Mutating a minibinder against an AbiEi family antitoxin domain

The target was a protein from Campylobacterales containing a type IV toxin-antitoxin system AbiEi family antitoxin domain; the sequence used may be just one domain of it. The site was a largely helical surface of aromatic and aliphatic side chains, mixed with serines and lysines.

Target sequence: MDTLDIKNAIKLNFFTVDMLKNILSKEYNQPIQKINYMVKNGDLISLKRGIYVFSEKYRTSPLNYISIANILHKPSYVSFEYALSYHGLIPERVYTITSATSKKSIEYSTSIGNFSYQKVPAKAYSLGINWKYSELDGGYFIATPEKALCDKIYTDKRAKNLKEPEVLEYLEEDLRIDYQDLLKLDSKLFWYIAMGYGSKVLLCVSSILKRIQNNSK

Starting minibinder: SSMQDEVYDVLYEVTNELISNLDNYPKKAVKKITKMLRKLTKKVRKLGKNDEEVLKVAKENLREIIDFVKENLDPSDPTVKKMIELMEQIIDQ

Predicted structure:
């Protein structure tokens, strides 16, 4: 069984050791040794123990970095700068795949990219997370624009003591979010998340978002 | 349309009235009112679509918040009056 046979059997862009063992056990008594050979031979890329992707020459579609981030460290969802960039709220191209977790903060440096995980409050973890699905990647999780902004502000040292008169300057100048994009945010969803986190800074931002949206009408 | 949504709308409006004017009030009062509002938001979330129980719990907690507001903030303040009026929309149901 060669690498192309395995690729045709899996159909996913990334996979776990258990998926590989299920396919390889039909032909090999020690499927782990075959997996190690495929990594050494450059047919597979090991992202961490038990998580693999095919090398670029075997891929038929781009990697879904959000889906990969969700699997590398559980539970997690993509958030912060990467999610803000993904939603078009900030102008920067973000190379690190940034995620929130209710567990330990951790980082993975891999040949396909850098993945970071920051701890957020467990009580409000599930609020403002979109579930998405593709046949190639299965289900995966990314913050809504509002949740990604909440997570960024909550962990940003520059925002720690932010007062109401400083909020717009912080959002527009420090985070570089266009004023028109602030008007499009769901300020009630932002408020709901802010209440869940119990953050005075987030509630101040919520009140400013409501005010500017009301004034623009 | 659900009772949960109606209570969230009131809590959203009341919270924003308070936060937009927080410098006008004692810090301890703002902290207590915010904590009471957060506690009610959490209770309503846990009750979900049980409209009868949501309304019962909301009335009980909003009466408590109104009492605290009347005792600790100036009732002639237009913002204080508006916060009380918003909460009474639920209580009067």
């Amino acid at each position: 069984m060669d690498t192309l046979d395995i690729k045709n059997a899996i159909k996913l862009n990334f996979f776990t050791v258990d998926m590989l063992k299920n396919i390889l056990s039909k032909e090999y008594n020690q499927p782990i040794q075959k997996i190690n050979y495929m990594v050494k031979n450059g047919d597979l890329i090991s992202l961490k123990r038990g998580i693999y992707v095919f090398s670029e020459k075997y891929r038929t579609s781009p990697l879904n970095y959000i889906s990969i981030a969700n699997i590398l460290h559980k539970p997690s969802y993509v958030s912060f700068e990467y999610a803000l960039s993904y939603h078009g709220l900030i102008p920067e191209r973000v190379y690190t795949i940034t995620s929130a977790t209710s567990k330990k903060s951790i980082e993975y440096s891999t040949s396909i990219g850098n993945f970071s995980y920051q701890k957020v409050p467990a009580k409000a973890y599930s609020l403002g997370i979109n579930w998405k699905y593709s046949e190639l990647d299965g289900g995966y999780f990314i913050a809504t624009p509002e949740k990604a902004l909440c997570d960024k502000i909550y962990t940003d040292k520059r925002a720690k003591n932010l007062k109401e008169p400083e909020v717009l300057e912080y959002l527009e100048e420090d985070l570089r979010i266009d004023y028109q994009d602030l008007l499009k945010l769901d300020s009630k969803l932002f408020w709901y998340i802010a209440m869940g986190y119990g953050s005075k800074v987030l509630l101040c931002v919520s009140s400013i978002l409501k005010r500017i949206q009301n004034n623009s009408k | 349309s659900s009772m949960q949504d109606e209570v969230y709308d009131v809590l959203y409006e009341v919270t924003n009235e308070l936060i937009s004017n927080l410098d006008n009030y004692p810090k301890k009062a703002v902290k207590k009112i915010t904590k009471m509002l957060r506690k009610l938001t959490k209770k309503v979330r846990k009750l979900g679509k049980n409209d009868e129980e949501v309304l019962k719990v909301a009335k009980e907690n909003l009466r408590e918040i109104i009492d605290f507001v009347k005792e600790n903030l100036d009732p002639s303040d237009p913002t204080v009056k508006k916060m009380i009026e918003l909460m009474e929309q639920i209580i009067d149901q």

The binder's first helix lay along target K188, W191, Y192, L203, S207 and K210, while its second reached M195, G198 and K123. The binder had 93 residues, so every residue numbered above that belongs to the target. All structures and changes in binding were computed predictions, with nothing measured at the bench. Each mutant was compared with its parent, the best design up to that point.

1. The first mutant changed L to F at position 11, S to T at position 20 and R to L at position 38. L11 had rested on W191, S20 had hydrogen bonded to S207, and R38 had lain against M195 and G198, bonding to the M195 backbone. The modelled interface deteriorated sharply, and the starting design remained the parent. No reliable binding pose emerged, so crowding by the phenylalanine and loss of the arginine's bond were only possible causes.

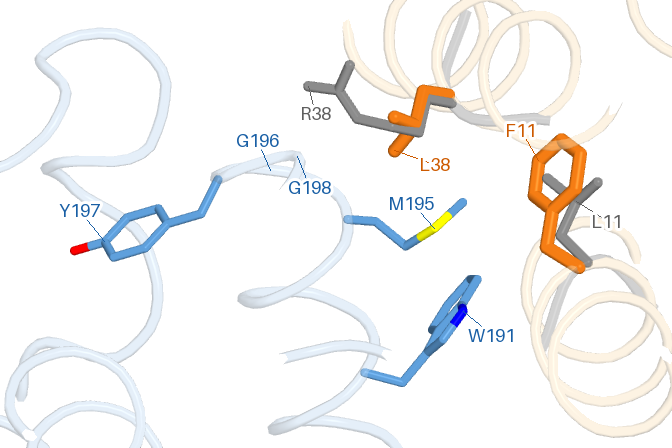
Binder mutations R to L at position 38 and L to F at position 11, overlaid on the parent's pose near target W191, M195 and G198, with old side chains gray, new ones orange and target residues blue. Each close-up shows one of several predicted models, with close polar atoms joined by dashes; the text counts only contacts that most of the models share.

2. Next came Y to S at position 8, L to F at position 11, N to Q at position 16 and R to Y at position 45. The old residues had contacted Y192, W191, K210 and L127, respectively. Predicted affinity was far lower, and the mutant was dropped. The model could not place it with confidence. Phenylalanine at position 11 was shared with the previous mutant, making it a suspect, though never an isolated one.

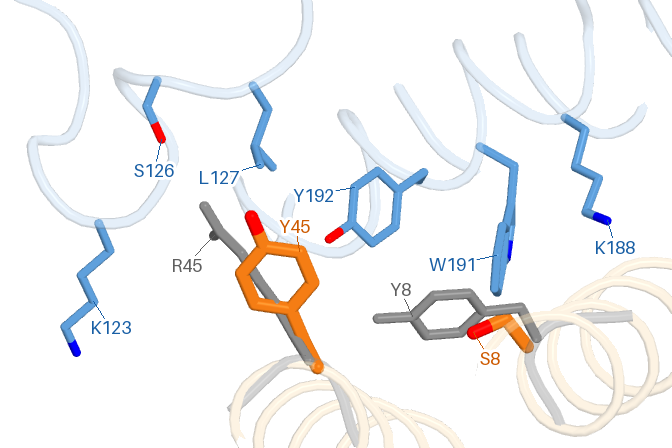
R to Y at position 45 and Y to S at position 8, overlaid on the parent's pose near target L127, W191 and Y192.

3. This mutant paired I to M at position 19 with T to A at position 79. I19 had touched L203 and S207, whereas T79, in the fourth helix, had no lasting target contact. The modelled interface improved, and the mutant became the parent. M19 lay on L203, Y8 reached W191, and N16 gained hydrogen bonds to S206 and the S207 backbone, although S20 lost its bond to S207. The flexible, unbranched methionine may have let the helix settle differently, but an indirect effect of A79 could not be excluded.

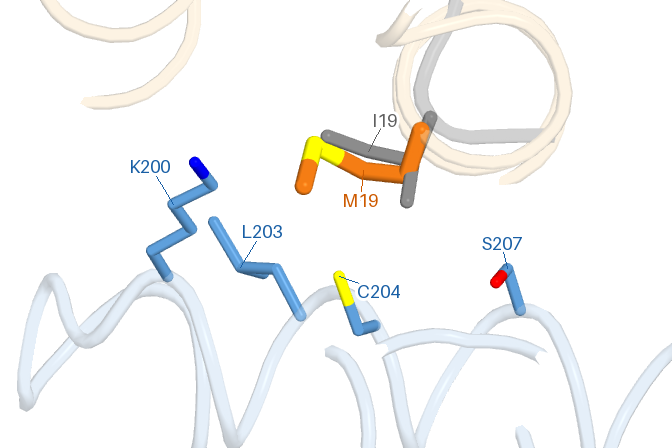
I to M at position 19, with target K200, L203, C204 and S207.

4. The mutations here were Y to R at position 8, D to S at position 9, Y to I at position 12 and E to R at position 13. Y8 had covered W191 and Y192, and Y12 had bonded to S187 while lying against K188, W191 and K210. D9 and E13 had formed salt bridges with K188 and K210. The predicted effect was strongly negative, so the parent stayed. No dependable pose was found, plausibly because aromatic packing was removed while acids gave way to added positive charge beside the lysines.

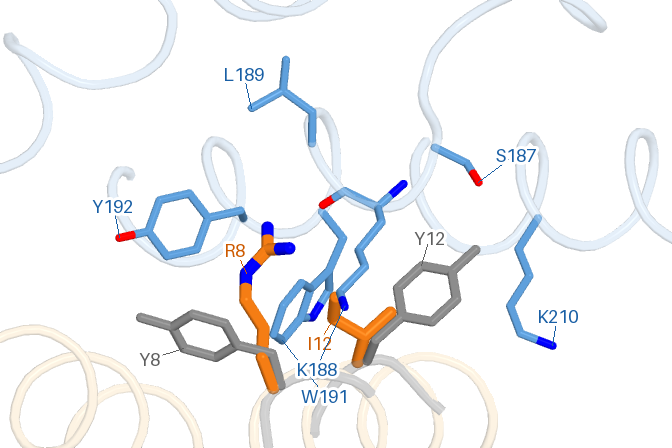
Y to I at position 12 and Y to R at position 8, overlaid on the parent's pose near target K188, W191, Y192 and K210.

5. L to Y at position 11 was combined with S to R at position 20. L11 had sat against W191, and S20 now only grazed E164, S207 and R211. Predicted affinity fell steeply, and neither mutation was kept. The complex had no trustworthy pose. Both replacements were larger and may have lacked room, and arginine could also have been repelled by R211.

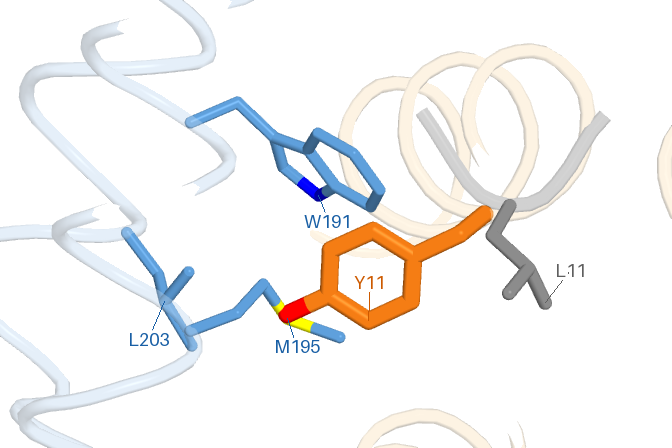
L to Y at position 11, overlaid on the parent's pose near target W191, M195 and L203.

6. This mutant carried Y to F at position 12, N to S at position 16, R to M at position 38 and K to E at position 42. Y12 had bonded to S187, and N16 to S206 and S207. R38 had bonded to the M195 backbone but sat near the like charge of K123, and K42 had no stable contact. Predicted affinity was higher, and all these mutations passed into the new parent. F12 kept the ring's packing without the hydroxyl, S16 touched K210, M38 stayed against M195 and G198, and E42 formed a salt bridge with K123. T15 also reached L203, and T41 reached M195. Replacing repulsion with attraction near K123 probably helped, though the credit belonged to the set.

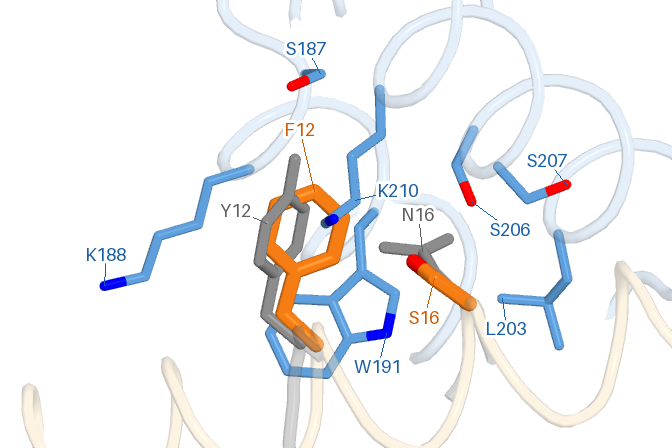
Y to F at position 12 and N to S at position 16, with target S187, W191, S206, S207 and K210.

7. E to Q at position 13 was tried with R to E at position 45. E13 had been paired with K210, and R45 had leaned on Y192. The modelled interface deteriorated, and the parent was retained. Q13 and E45 only brushed those partners. New hydrogen bonds from Y8 to Y192, and from S20 and the S16 backbone to S207, apparently did not make up for the changes, of which the lost salt bridge was a likely cost.

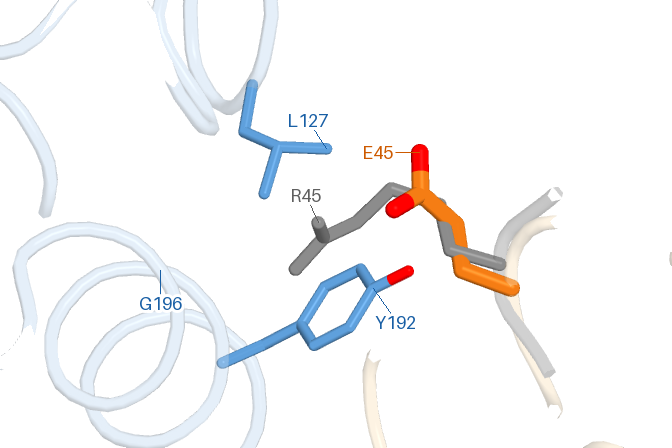
R to E at position 45, with target L127, Y192 and G196.

8. The next pair was L to I at position 37 and E to K at position 42. L37 had made marginal contact with M195, and E42 had held the salt bridge to K123. The predicted effect was large and negative, and the mutant was set aside. I37 actually packed more fully against M195, but K42 put a positive charge next to K123. The charge reversal was the likelier cause, consistent with mutant 6.

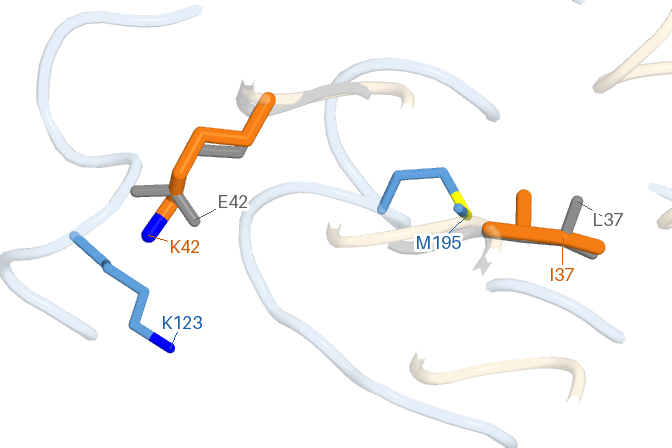
E to K at position 42 and L to I at position 37, with target K123 and M195.

9. This mutant introduced D to E at position 5, T to W at position 15, L to D at position 22 and M to W at position 38. D5 and L22 had skimmed K188 and K200, respectively. T15 had bonded to W191 and touched L203, and M38 had covered M195 and G198. Predicted affinity dropped far below that of the parent, which stayed in place. No convincing pose remained, perhaps because the tryptophans were too bulky for positions already in close contact.

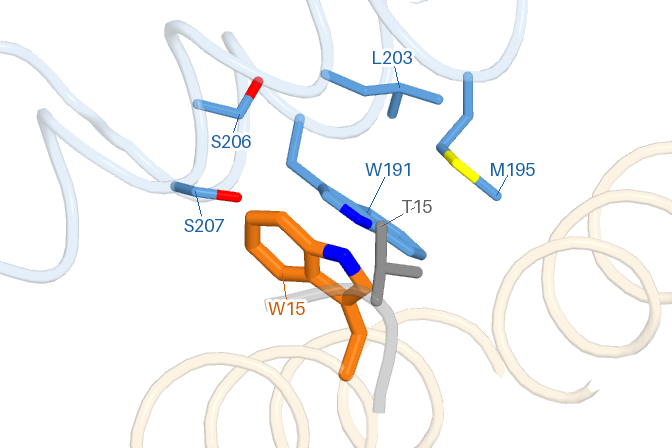
T to W at position 15, with target W191, M195, L203 and S207.

10. L to D at position 22 came with R to A at position 45 and D to S at position 67. L22 had lain at the edge of K200, R45 had rested on Y192, and D67, in the third helix, had no consistent target contact. The predicted effect was positive, making this mutant the parent. D22 formed a salt bridge with K200, while A45 scarcely reached Y192. S20 gained hydrogen bonds to E164 and S207, and the S16 backbone bonded to S207. The new charge pair may have anchored this end of the first helix, although it was not tested alone.

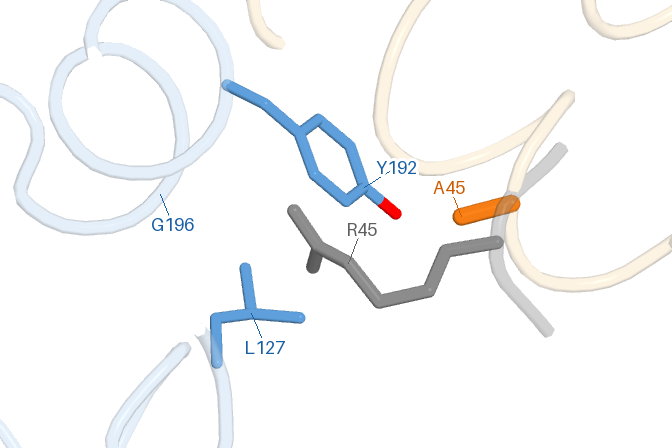
R to A at position 45, with target L127, Y192 and G196.

11. Here the mutations were D to E at position 5, L to N at position 11, E to F at position 13 and V to L at position 30. D5 and V30 had been in faint contact with K188 and K200, respectively, L11 had packed against W191, and E13 had paired with K210. The modelled interface deteriorated greatly, and none was carried forward. The pose became uncertain. A polar amide would be expected to cover tryptophan poorly, and phenylalanine could not supply the salt bridge.

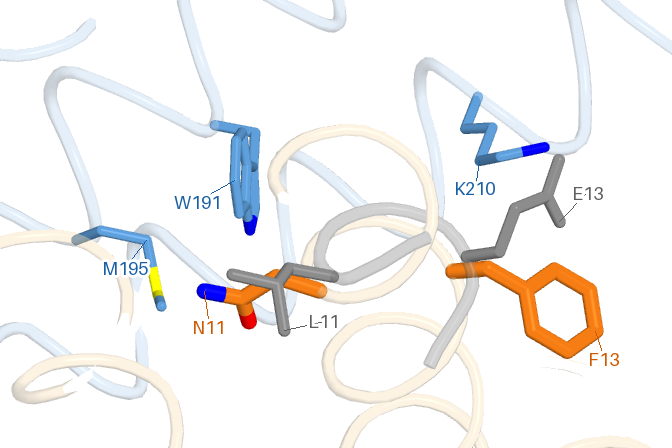
E to F at position 13 and L to N at position 11, overlaid on the parent's pose near target W191, M195 and K210.

12. This mutant combined D to E at position 9, L to M at position 11 and S to W at position 16. D9 had paired with K188, L11 had contacted W191, and S16 had sat against S207, bonding through its backbone. Predicted affinity was much lower, leaving the parent unchanged. The model settled on no clear pose. As the other mutations were conservative, tryptophan in a serine's space was the most obvious suspect.

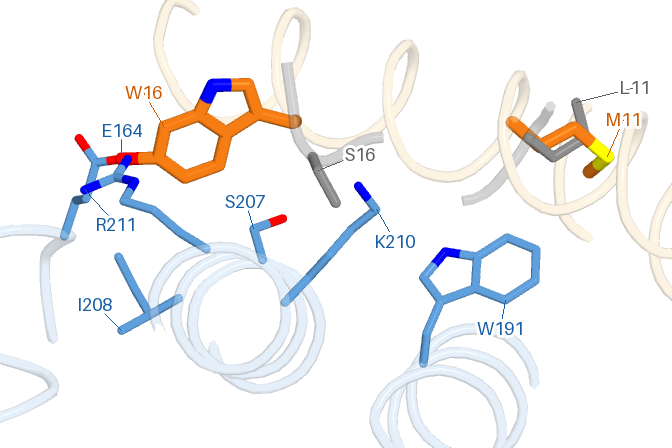
S to W at position 16 and L to M at position 11, with target W191, S207, K210 and R211.

13. The next set was D to N at position 5, Y to L at position 8, M to Y at position 19 and D to Y at position 22. D5 had grazed K188, and Y8 had packed against W191 and Y192, bonding to the latter. M19 had spanned K200, L203 and C204, and D22 had paired with K200. Predicted affinity was essentially unchanged, and the parent was kept. Y19 preserved the methionine's contacts, but N5, L8 and Y22 touched the target only lightly, and the hydrogen bonds of S16 and S20 disappeared. The contacts did not explain why these losses cost so little.

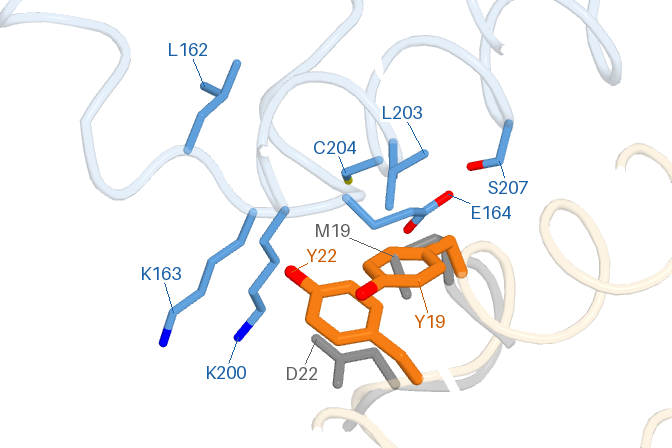
M to Y at position 19 and D to Y at position 22, with target E164, K200, L203 and C204.

14. Y to V at position 8 was joined by T to I at position 15 and A to I at position 45. Y8 had engaged W191 and Y192, T15 had bonded to W191 and packed against L203, and A45 had lain just within reach of Y192. The predicted effect was heavily negative, and the mutant was discarded. It had no well-defined pose. Since leucine had been tolerated at position 8, losing the ring seemed an insufficient explanation; the shorter valine or the missing T15 hydroxyl may have mattered.

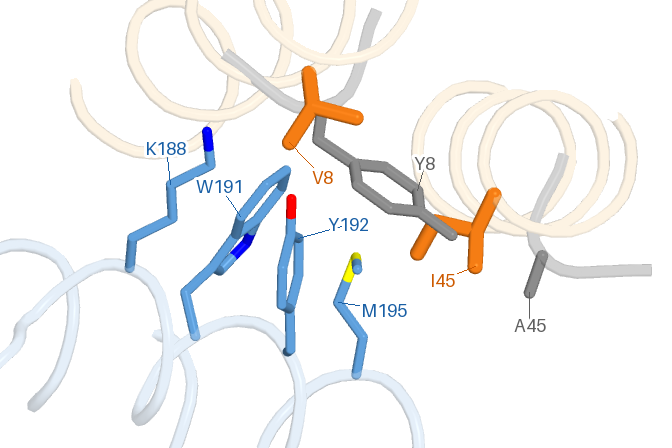
Y to V at position 8 and A to I at position 45, with target K188, W191, Y192 and M195.

15. This mutant had F to Y at position 12, M to Y at position 19 and S to D at position 20. F12 had nestled among S187, K188, W191, S206 and K210, M19 had lain across K200, L203 and C204, and S20 had bonded to E164 and S207. The modelled interface deteriorated severely, so the parent stood. The binder shifted: Y12 bonded to the S187 backbone, Y19 moved toward G198, Y8 left W191 and Y192, and D9 switched from K188 to K210. D20 ended up barely in reach of K200. Both tyrosines had been accommodated in earlier designs, which pointed to repulsion between D20 and E164 as a possible trigger.

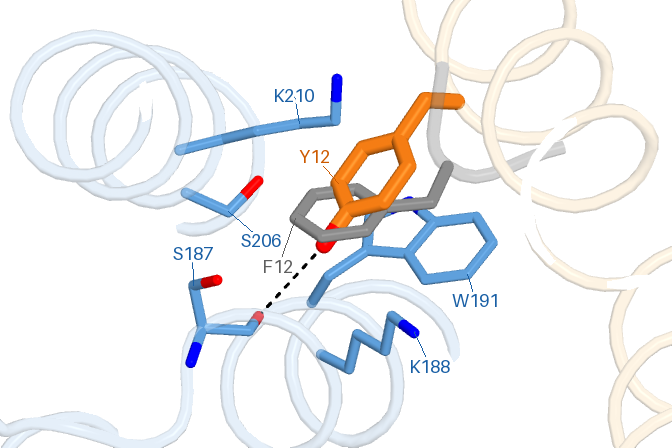
F to Y at position 12, with target S187, K188, W191, S206 and K210.

16. The mutations were D to E at position 5, D to Q at position 22 and L to M at position 37. D5 and L37 had only skirted K188 and M195, respectively, while D22 had formed the salt bridge with K200. Predicted affinity was lower, and the mutant was not adopted. E5 gained a salt bridge with K188, Q22 kept a hydrogen bond to K200, and M37 stayed peripheral. S16 lost its hold on S207, and E13 its packing against K210. The weaker link to K200 may have contributed, although mutant 13 had shown that the charge there was not indispensable.

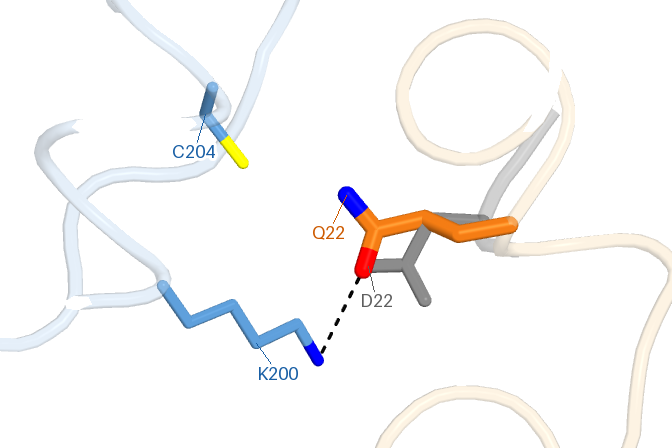
D to Q at position 22, with target K200 and C204.

17. T to I at position 15 was paired with S to E at position 20. T15 had hydrogen bonded to W191, and S20 to E164 and S207. The predicted effect was markedly negative, and the parent remained. No credible pose was obtained. Isoleucine could not reproduce the threonine's bond, and glutamate would have brought both bulk and a like charge toward E164; either could have been responsible.

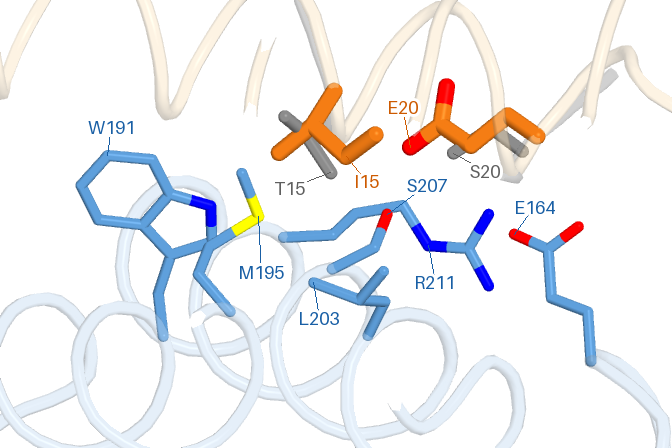
S to E at position 20 and T to I at position 15, with target E164, W191, L203 and S207.

18. S to N at position 16 and M to I at position 19 restored the starting residues at those positions. S16 had fitted against S207, and M19 against K200, L203 and C204. Predicted affinity fell a long way, and the reversions were rejected. The binder no longer had a secure pose. Both residues had been workable at the start, so their cost apparently depended on the mutations accumulated since, perhaps because the helix now sat differently.

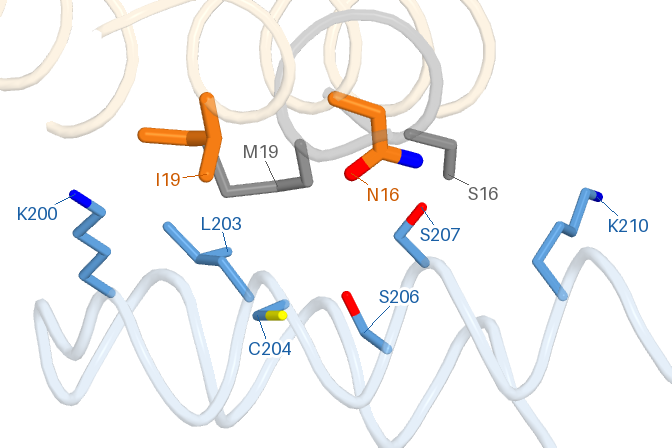
M to I at position 19 and S to N at position 16, with target K200, L203, C204 and S207.

The best design overall was mutant 10, which also carried the mutations of mutants 3 and 6. Its predicted affinity was far higher than the starting design's, and its interface was modelled with confidence.

Final sequence: SSMQDEVYDVLFEVTSELMSNDDNYPKKAVKKITKMLMKLTEKVAKLGKNDEEVLKVAKENLREIISFVKENLDPSDPAVKKMIELMEQIIDQ

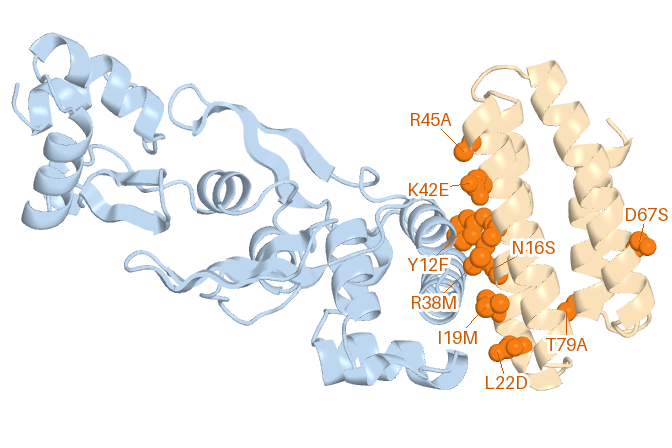
The whole final complex, with the target pale blue, the binder pale orange and side chains that differ from the start shown as orange spheres.

The predictions favored a closely fitted first helix centered on target W191, with leucine at binder position 11, phenylalanine at 12 and threonine at 15. Tyrosine at 8 extended the packing to Y192, though leucine was tolerated in one combination. Small serines at 16 and 20 suited the surface around S207, and methionine at 19 covered L203 and C204, where tyrosine could also fit. On the second helix, methionine at 38 and threonine at 41 lay against M195. Around this core, the models favored acids facing the target's lysines: D9 for K188, E13 for K210, D22 for K200 and E42 for K123.

The predictions argued against positive charge near those lysines, bulky side chains at 15 or 16, and acids at 20 beside E164. Every mutant that replaced L11, T15 or S20 had a much poorer modelled interface. Because mutations always came in groups, these preferences remained inferences about individual positions.